How does a small protein grip a surface where oily side chains lie beside helices crowded with charge? It has to cover the hydrophobic groups without stranding the charged ones away from water or a partner. That was the problem an archaeal DUF2175 domain-containing protein posed for a 78-residue minibinder.

Target: MSTRWSCAICSRQIAWSELFTFYSKGAVHFTCFKETTISKDKSDEVKVLLDALEHELKMIVAYKGYITMVKNDDAKRLLEENEKDAEKHAALLTKLIDRHVMQG

Starting binder: QKFKIDYQKYIHLGWSPALADMVQYLIELGDKGVSPEKIEKYLDKLMEMKDKDSFELWKRIEENPEEVFEELEKLVNQ

Folding the sequences together gives this model.
Amino acid sequence: MSTRWSCAICSRQIAWSELFTFYSKGAVHFTCFKETTISKDKSDEVKVLLDALEHELKMIVAYKGYITMVKNDDAKRLLEENEKDAEKHAALLTKLIDRHVMQG
Amino acid sequence: QKFKIDYQKYIHLGWSPALADMVQYLIELGDKGVSPEKIEKYLDKLMEMKDKDSFELWKRIEENPEEVFEELEKLVNQ
Repeated sequence: MSTRWSCAICSRQIAWSELFTFYSKGAVHFTCFKETTISKDKSDEVKVLLDALEHELKMIVAYKGYITMVKNDDAKRLLEENEKDAEKHAALLTKLIDRHVMQG
Repeated sequence: QKFKIDYQKYIHLGWSPALADMVQYLIELGDKGVSPEKIEKYLDKLMEMKDKDSFELWKRIEENPEEVFEELEKLVNQ
């Protein structure tokens, strides 16, 4: 199942099953963002930031699945709060990488 | 499309299938003649609702998206 977004780097439509984020040029596949970022900055620090971003994006997908698997509203609320926290972490990591590597 | 979303401003709306459908509906109002300024007001209020209580917003949109849109209209048109 596909989102309504096209990747700003490869122009292909993004599927909900894929890892993706949002940077200054629009929606982007994580793999496209990573490959482009590494091509511009090969430092170990950037690779660590990209690894952290990947984990946060995986957690977003995981929590959305978990919320559908539990019945208790308190549990659903906690999982949604955790998912929201992962979104905040992913957004900050994406902005940091975008600002320091992609924008120059 | 006529309205270009500011992804950095509205980044938190993009990762939810339920919110993404509402966001798409709001953007498509531009095709029906709704001004970009008004669409941004809808998006601002939707983001405020998510920030206040993301779980309740998700639950409300899944159960009755029209109710959420009607609330957005009231908040924007006050």

Every structure and every effect on binding described here came from calculation, not experiment.

In the starting model, the binder's W15 reached from a loop in among target residues F20, F22, L57 and I60. Binder helix 1 lay against the target's F22, helix 2 met its R4, W5 and W16, and helices 3 and 4 faced a charged target helix. This design was the current lead when mutation began.

The first mutant was Q24Y/S54K. Binder Q24, in helix 2, had touched target R4, while S54, in helix 4, hydrogen-bonded to target E80 and rested against K84. As a result of the pair, predicted affinity decreased. The mutant could not be placed reliably on the target, so the cause stayed unclear.

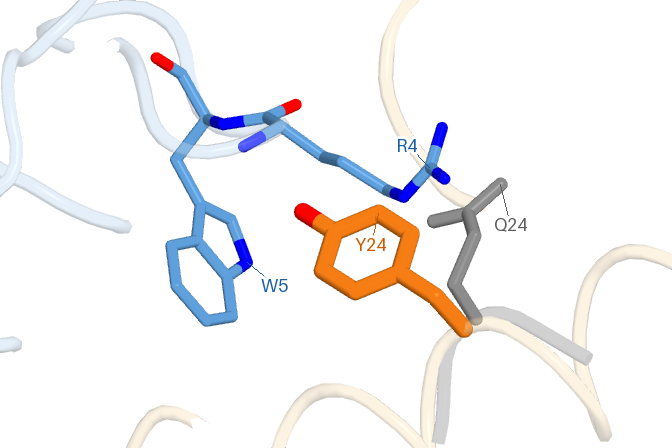
Q24Y overlaid on the earlier pose near target R4 and W5, with the old side chain gray, the new one orange and target residues blue. The close-ups each come from a single predicted structure, whose polar contacts are dashed; some don't hold up in repeat predictions, and the text doesn't count them.

Q8K replaced a helix 1 glutamine that touched target S24 and K95. With it, the binder likely ranked below the current lead. No dependable pose emerged, though repulsion between the new lysine and target K95 was a plausible cause.

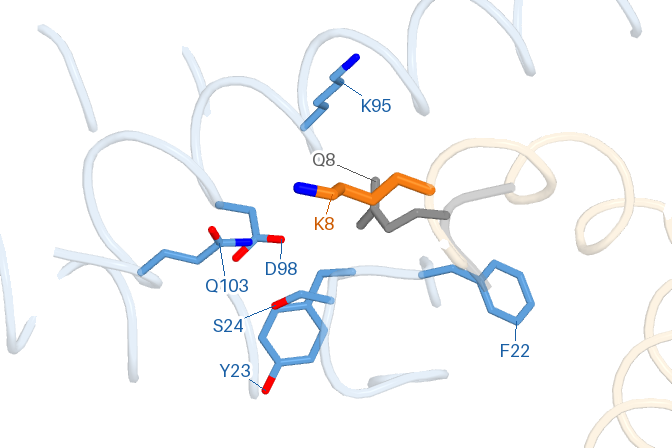
Q8K with target S24, K95 and D98.

F55K changed a helix 4 ring that lay across target K76, R77 and E80. This mutant was predicted to bind more weakly than the current lead. Its placement was uncertain, but lysine would bring positive charge to two target residues that already carried it.

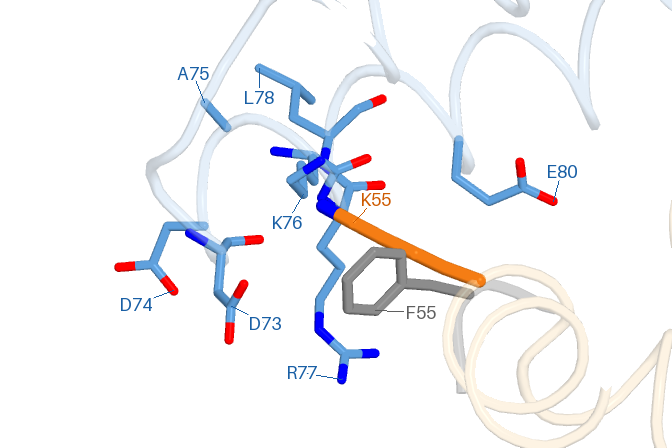
F55K overlaid on the earlier pose, beside target K76, R77 and E80.

Q24W enlarged the binder's glutamine next to target R4. Calculations indicated that it was roughly neutral toward complex formation. Tryptophan reached target W5 as well as R4, while binder S54 lost touch with target K84. The added contact brought no clear gain, and the mutation was not kept.

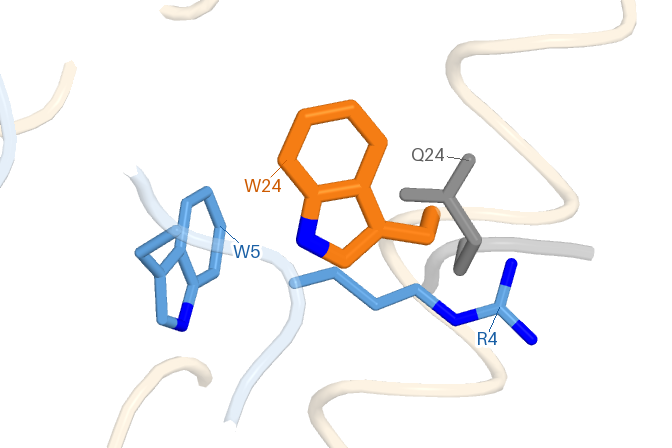
Q24W with target R4 and W5.

P17L altered a helix 2 proline that sat against target W16 and K64. As a result, modelled affinity fell. There was no trustworthy pose to explain why, although proline's rigid ring may have helped shape the neighboring binder loop carrying W15.

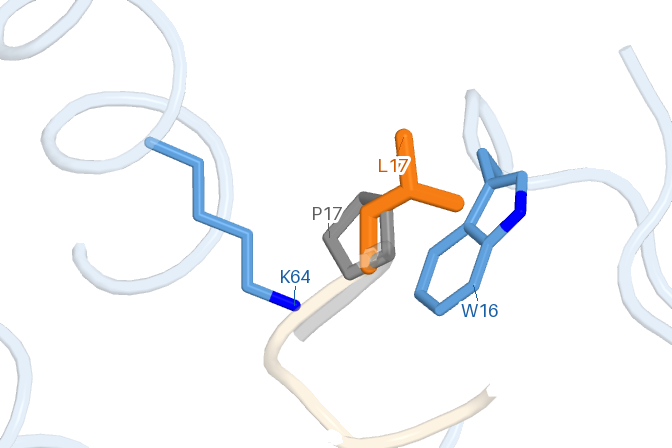
P17L with target W16 and K64.

S16M/Q24M replaced a loop serine that grazed target W16 and K64, along with the glutamine beside target R4. With both methionines, the binder likely ranked below the current lead. Its position on the target was unresolved, and neither mutation could be singled out.

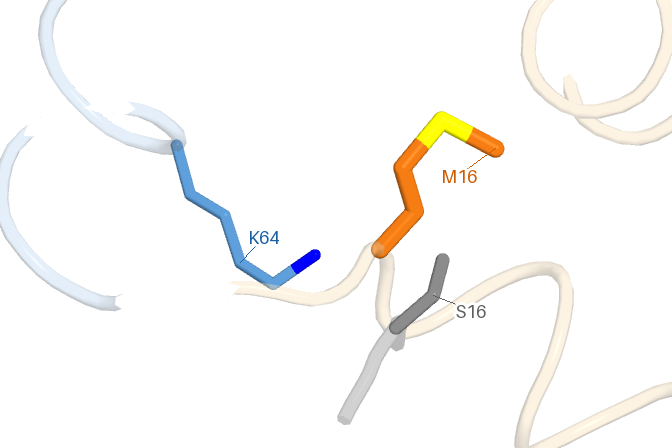
S16M overlaid on the earlier pose, near target K64.

Q24F/W58N changed that same glutamine and a helix 4 tryptophan that touched target I67. This mutant was predicted to bind more strongly and became the current lead. F24 contacted target R4 and W5, N58 hydrogen-bonded to target E80, and binder E28 gained a salt bridge to target R4, although binder S54 left target K84. An aromatic face can suit both arginine and tryptophan, but Q24W had reached the same pair without benefit, so the new polar contacts may have mattered too.

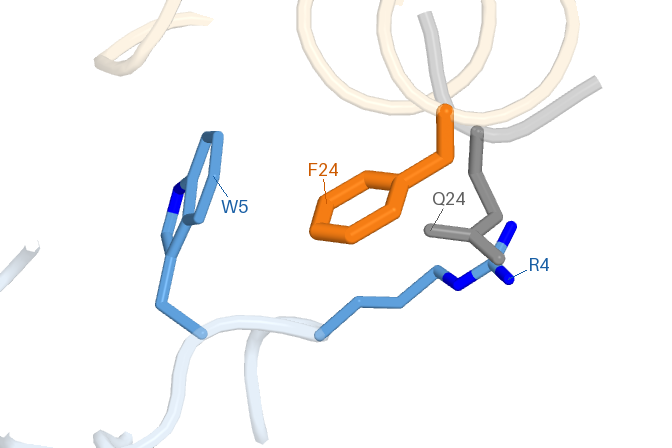
Q24F with target R4 and W5.

F24Q/F55M removed two binder rings, one against target R4 and W5, the other across target K76, R77 and E80. Calculations indicated that this disfavored complex formation. Losing flat packing surfaces was a possible reason, but no reliable pose was available to confirm it.

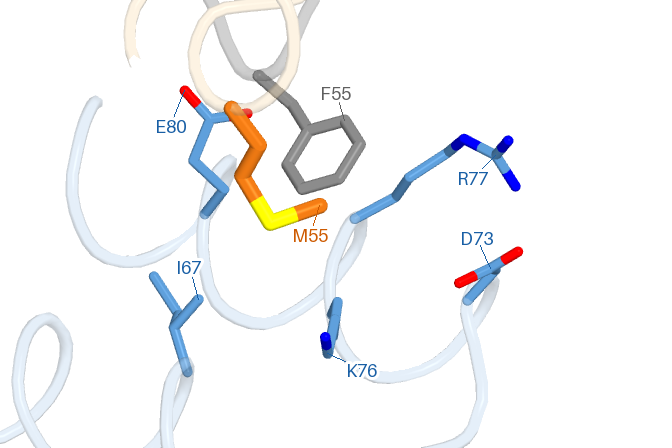
F55M with target K76, R77 and E80.

W15Q replaced the loop tryptophan nestled among target F20, T21, F22, L57, I60, E87 and A90. As a result, computed affinity decreased. Glutamine preserved the hydrogen bond to the target's F20 backbone but no longer reached T21, F22, L57 or A90. The pocket apparently needed hydrophobic bulk as well as a hydrogen bond.

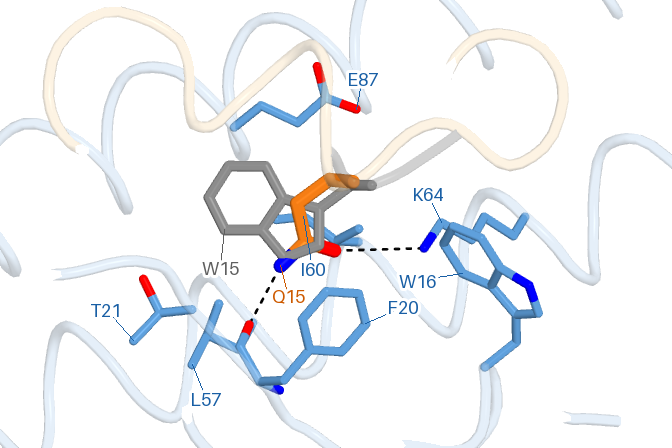
W15Q with target F20, T21, L57 and I60.

I11G/H12L changed neighbors in helix 1, where the isoleucine touched target F22 and A91 and the histidine touched target K88. With this pair, the binder likely ranked far above the current lead, which it replaced. G11 only brushed target F22, while L12 settled against target E87, K88 and A91. Leucine may have suited the hydrocarbon stems of those charged residues, with glycine making room, but their contributions were not separated.

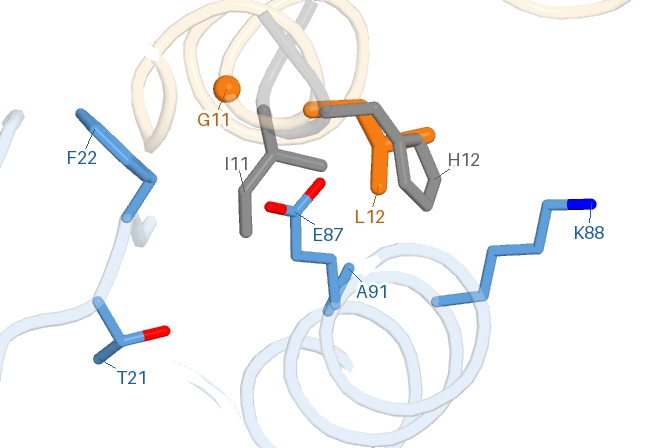
I11G/H12L with target F22, E87, K88 and A91.

F24D put an acid in place of the ring beside target R4 and W5. The mutant was expected to bind more weakly than the current lead. Aspartate formed a salt bridge with target R4, but binder E28 lost its own, and binder positions 7, 14 and 24 all lost contact with target W5. It seemed to have traded one salt bridge for another while giving up packing.

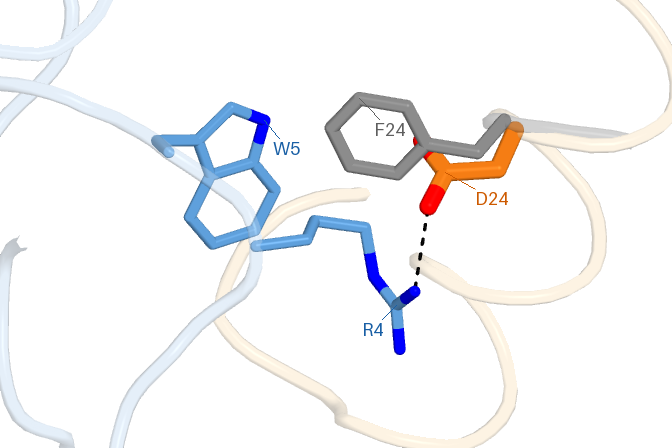
F24D with target R4 and W5.

I5F changed a binder loop residue that had no consistent contact with the target. As a result, predicted affinity increased, and this mutant became the current lead. F5 reached target W5, probably because the longer aromatic side chain spanned a gap that isoleucine could not. Binder A20 lost its contact with that tryptophan, while S54 gained packing against target E80.

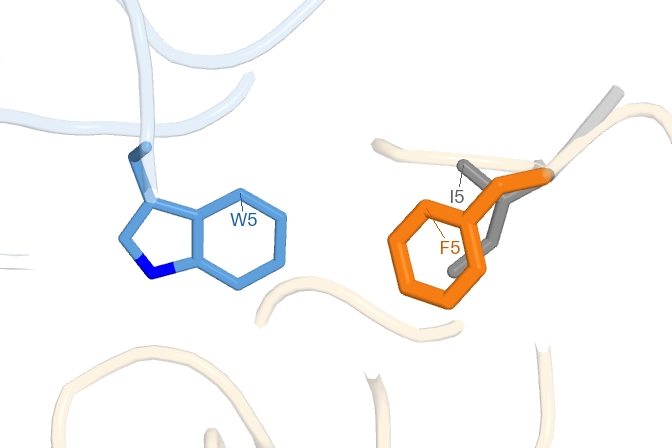
I5F with target W5.

F24Y/S54V added a hydroxyl to the ring beside target R4 and W5 and removed one from the serine hydrogen-bonded to target E80. With these mutations, the binder likely ranked far below the current lead, and its pose was uncertain. Both mutants that replaced S54 had fared poorly, but both also carried Y24, so either position could have been responsible.

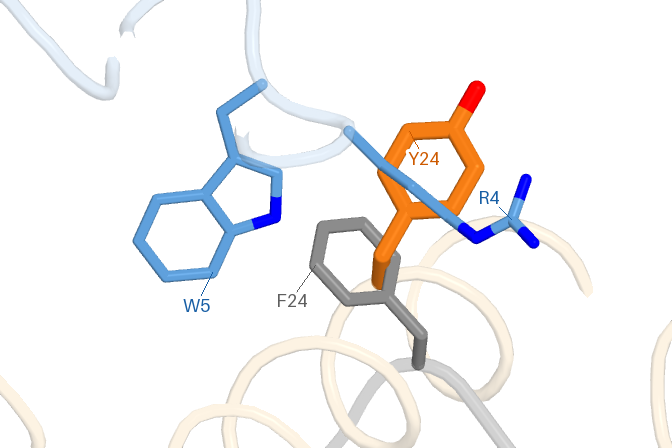
F24Y with target R4 and W5.

S16M/F24D changed the loop serine at the edge of target W16 and K64, plus the ring against target R4 and W5. This mutant was predicted to bind far more weakly. M16 made only glancing contacts, and D24 again paired with target R4 as binder E28 let go. Binder positions 5 and 24 lost target W5, and S54 lost its hydrogen bond to target E80, suggesting damage at both patches.

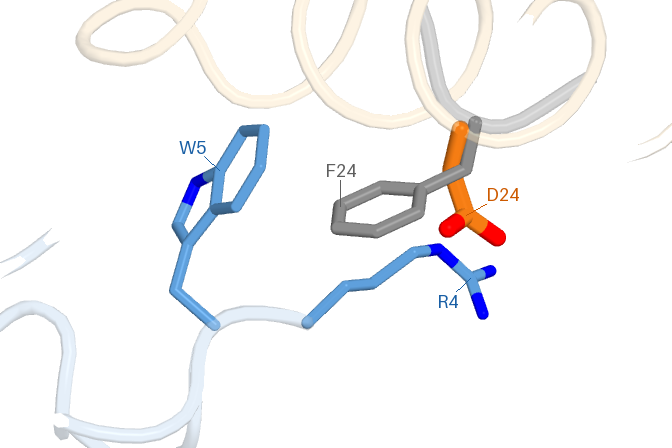
F24D, from the double mutant, with target R4 and W5.

G11P/D51G replaced the helix 1 glycine near target F22 and a helix 3 aspartate, which formed a salt bridge with target K88 and a backbone hydrogen bond to target K84. Calculations indicated that the pair strongly disfavored complex formation. Neither new residue held a lasting contact, and binder F5 and G14 lost target W5. Besides the missing salt bridge, proline may have distorted one helix and glycine loosened the other.

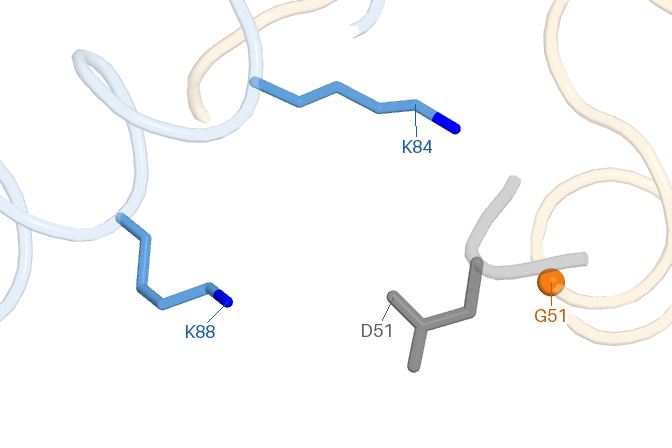
D51G with target K84 and K88.

L12Y/G14I enlarged two helix 1 residues, the leucine against target E87 and K88 and the glycine whose backbone hydrogen-bonded to target W5. As a result, modelled affinity dropped sharply. Y12 additionally reached target K84, and I14 touched target W5 and F22. However, the backbone bond disappeared, binder F5 and E28 lost their partners, and binder D53 came close to the like-charged target E81. The extra bulk may have pushed the interface out of register.

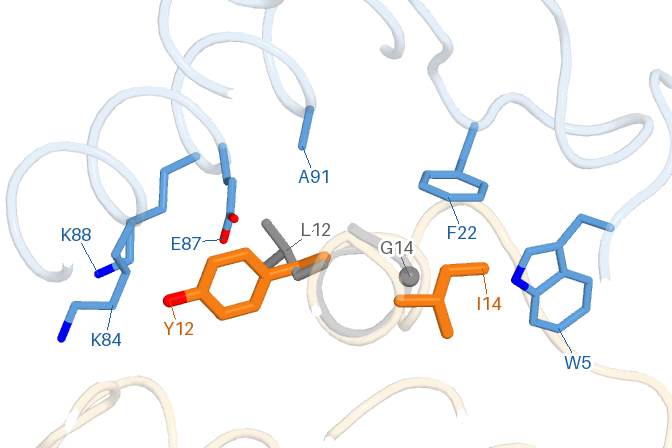
L12Y/G14I with target W5, F22, K84, E87 and K88.

Y7D/F55L replaced a helix 1 tyrosine that touched target W5, F22 and G26, and the helix 4 ring across target K76, R77 and E80. With both changes, the binder likely ranked far below the current lead. D7 retained only target F22, L55 lost target K76, and binder E56 and N58 lost their polar links to target R77 and E80. The smaller side chains probably covered these surfaces less well, though the blame could not be divided.

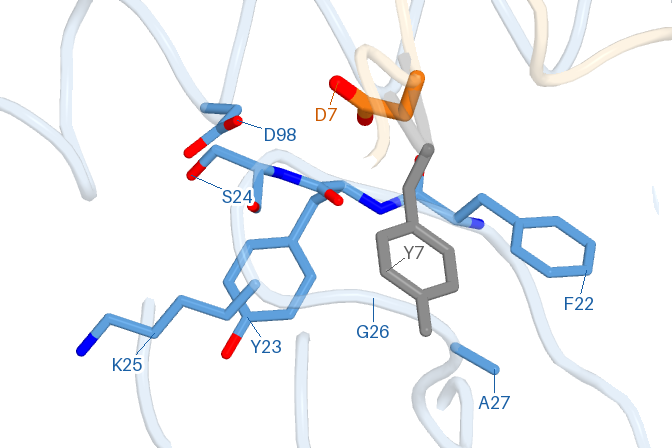
Y7D with target F22, S24 and G26.

The best design overall carried I5F/I11G/H12L/Q24F/W58N. It was predicted to bind far better than the starting design, and its interface was modelled with confidence.

Final binder: QKFKFDYQKYGLLGWSPALADMVFYLIELGDKGVSPEKIEKYLDKLMEMKDKDSFELNKRIEENPEEVFEELEKLVNQ

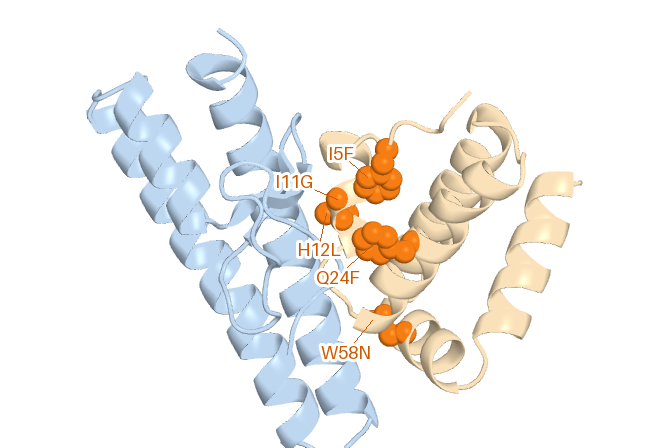
The final complex, with the target pale blue, the binder pale orange and the side chains that differ from the start as orange spheres.

For this target, the predictions favored a tryptophan at binder position 15, filling the hydrophobic pocket while hydrogen-bonding to the target's F20 backbone. They also favored aromatic rings around target W5, supplied by binder F5, Y7 and F24, with single mutations supporting positions 5 and 24. Helix 1 did best with leucine at 12 and glycines at 11 and 14, although those were tested only in pairs. Along the charged target helix, the preferred binder combined the ring of F55 with hydrogen bonds from S54 and N58 to target E80, and with acids facing target R77 and K88.

The predictions argued against lysine at binder positions 8 and 55, leucine at 17, glutamine at 15 and aspartate at 24, and more tentatively against proline at 11 or added bulk at 12 and 14. Despite all the charge on this surface, they favored keeping aromatic packing over exchanging it for a salt bridge.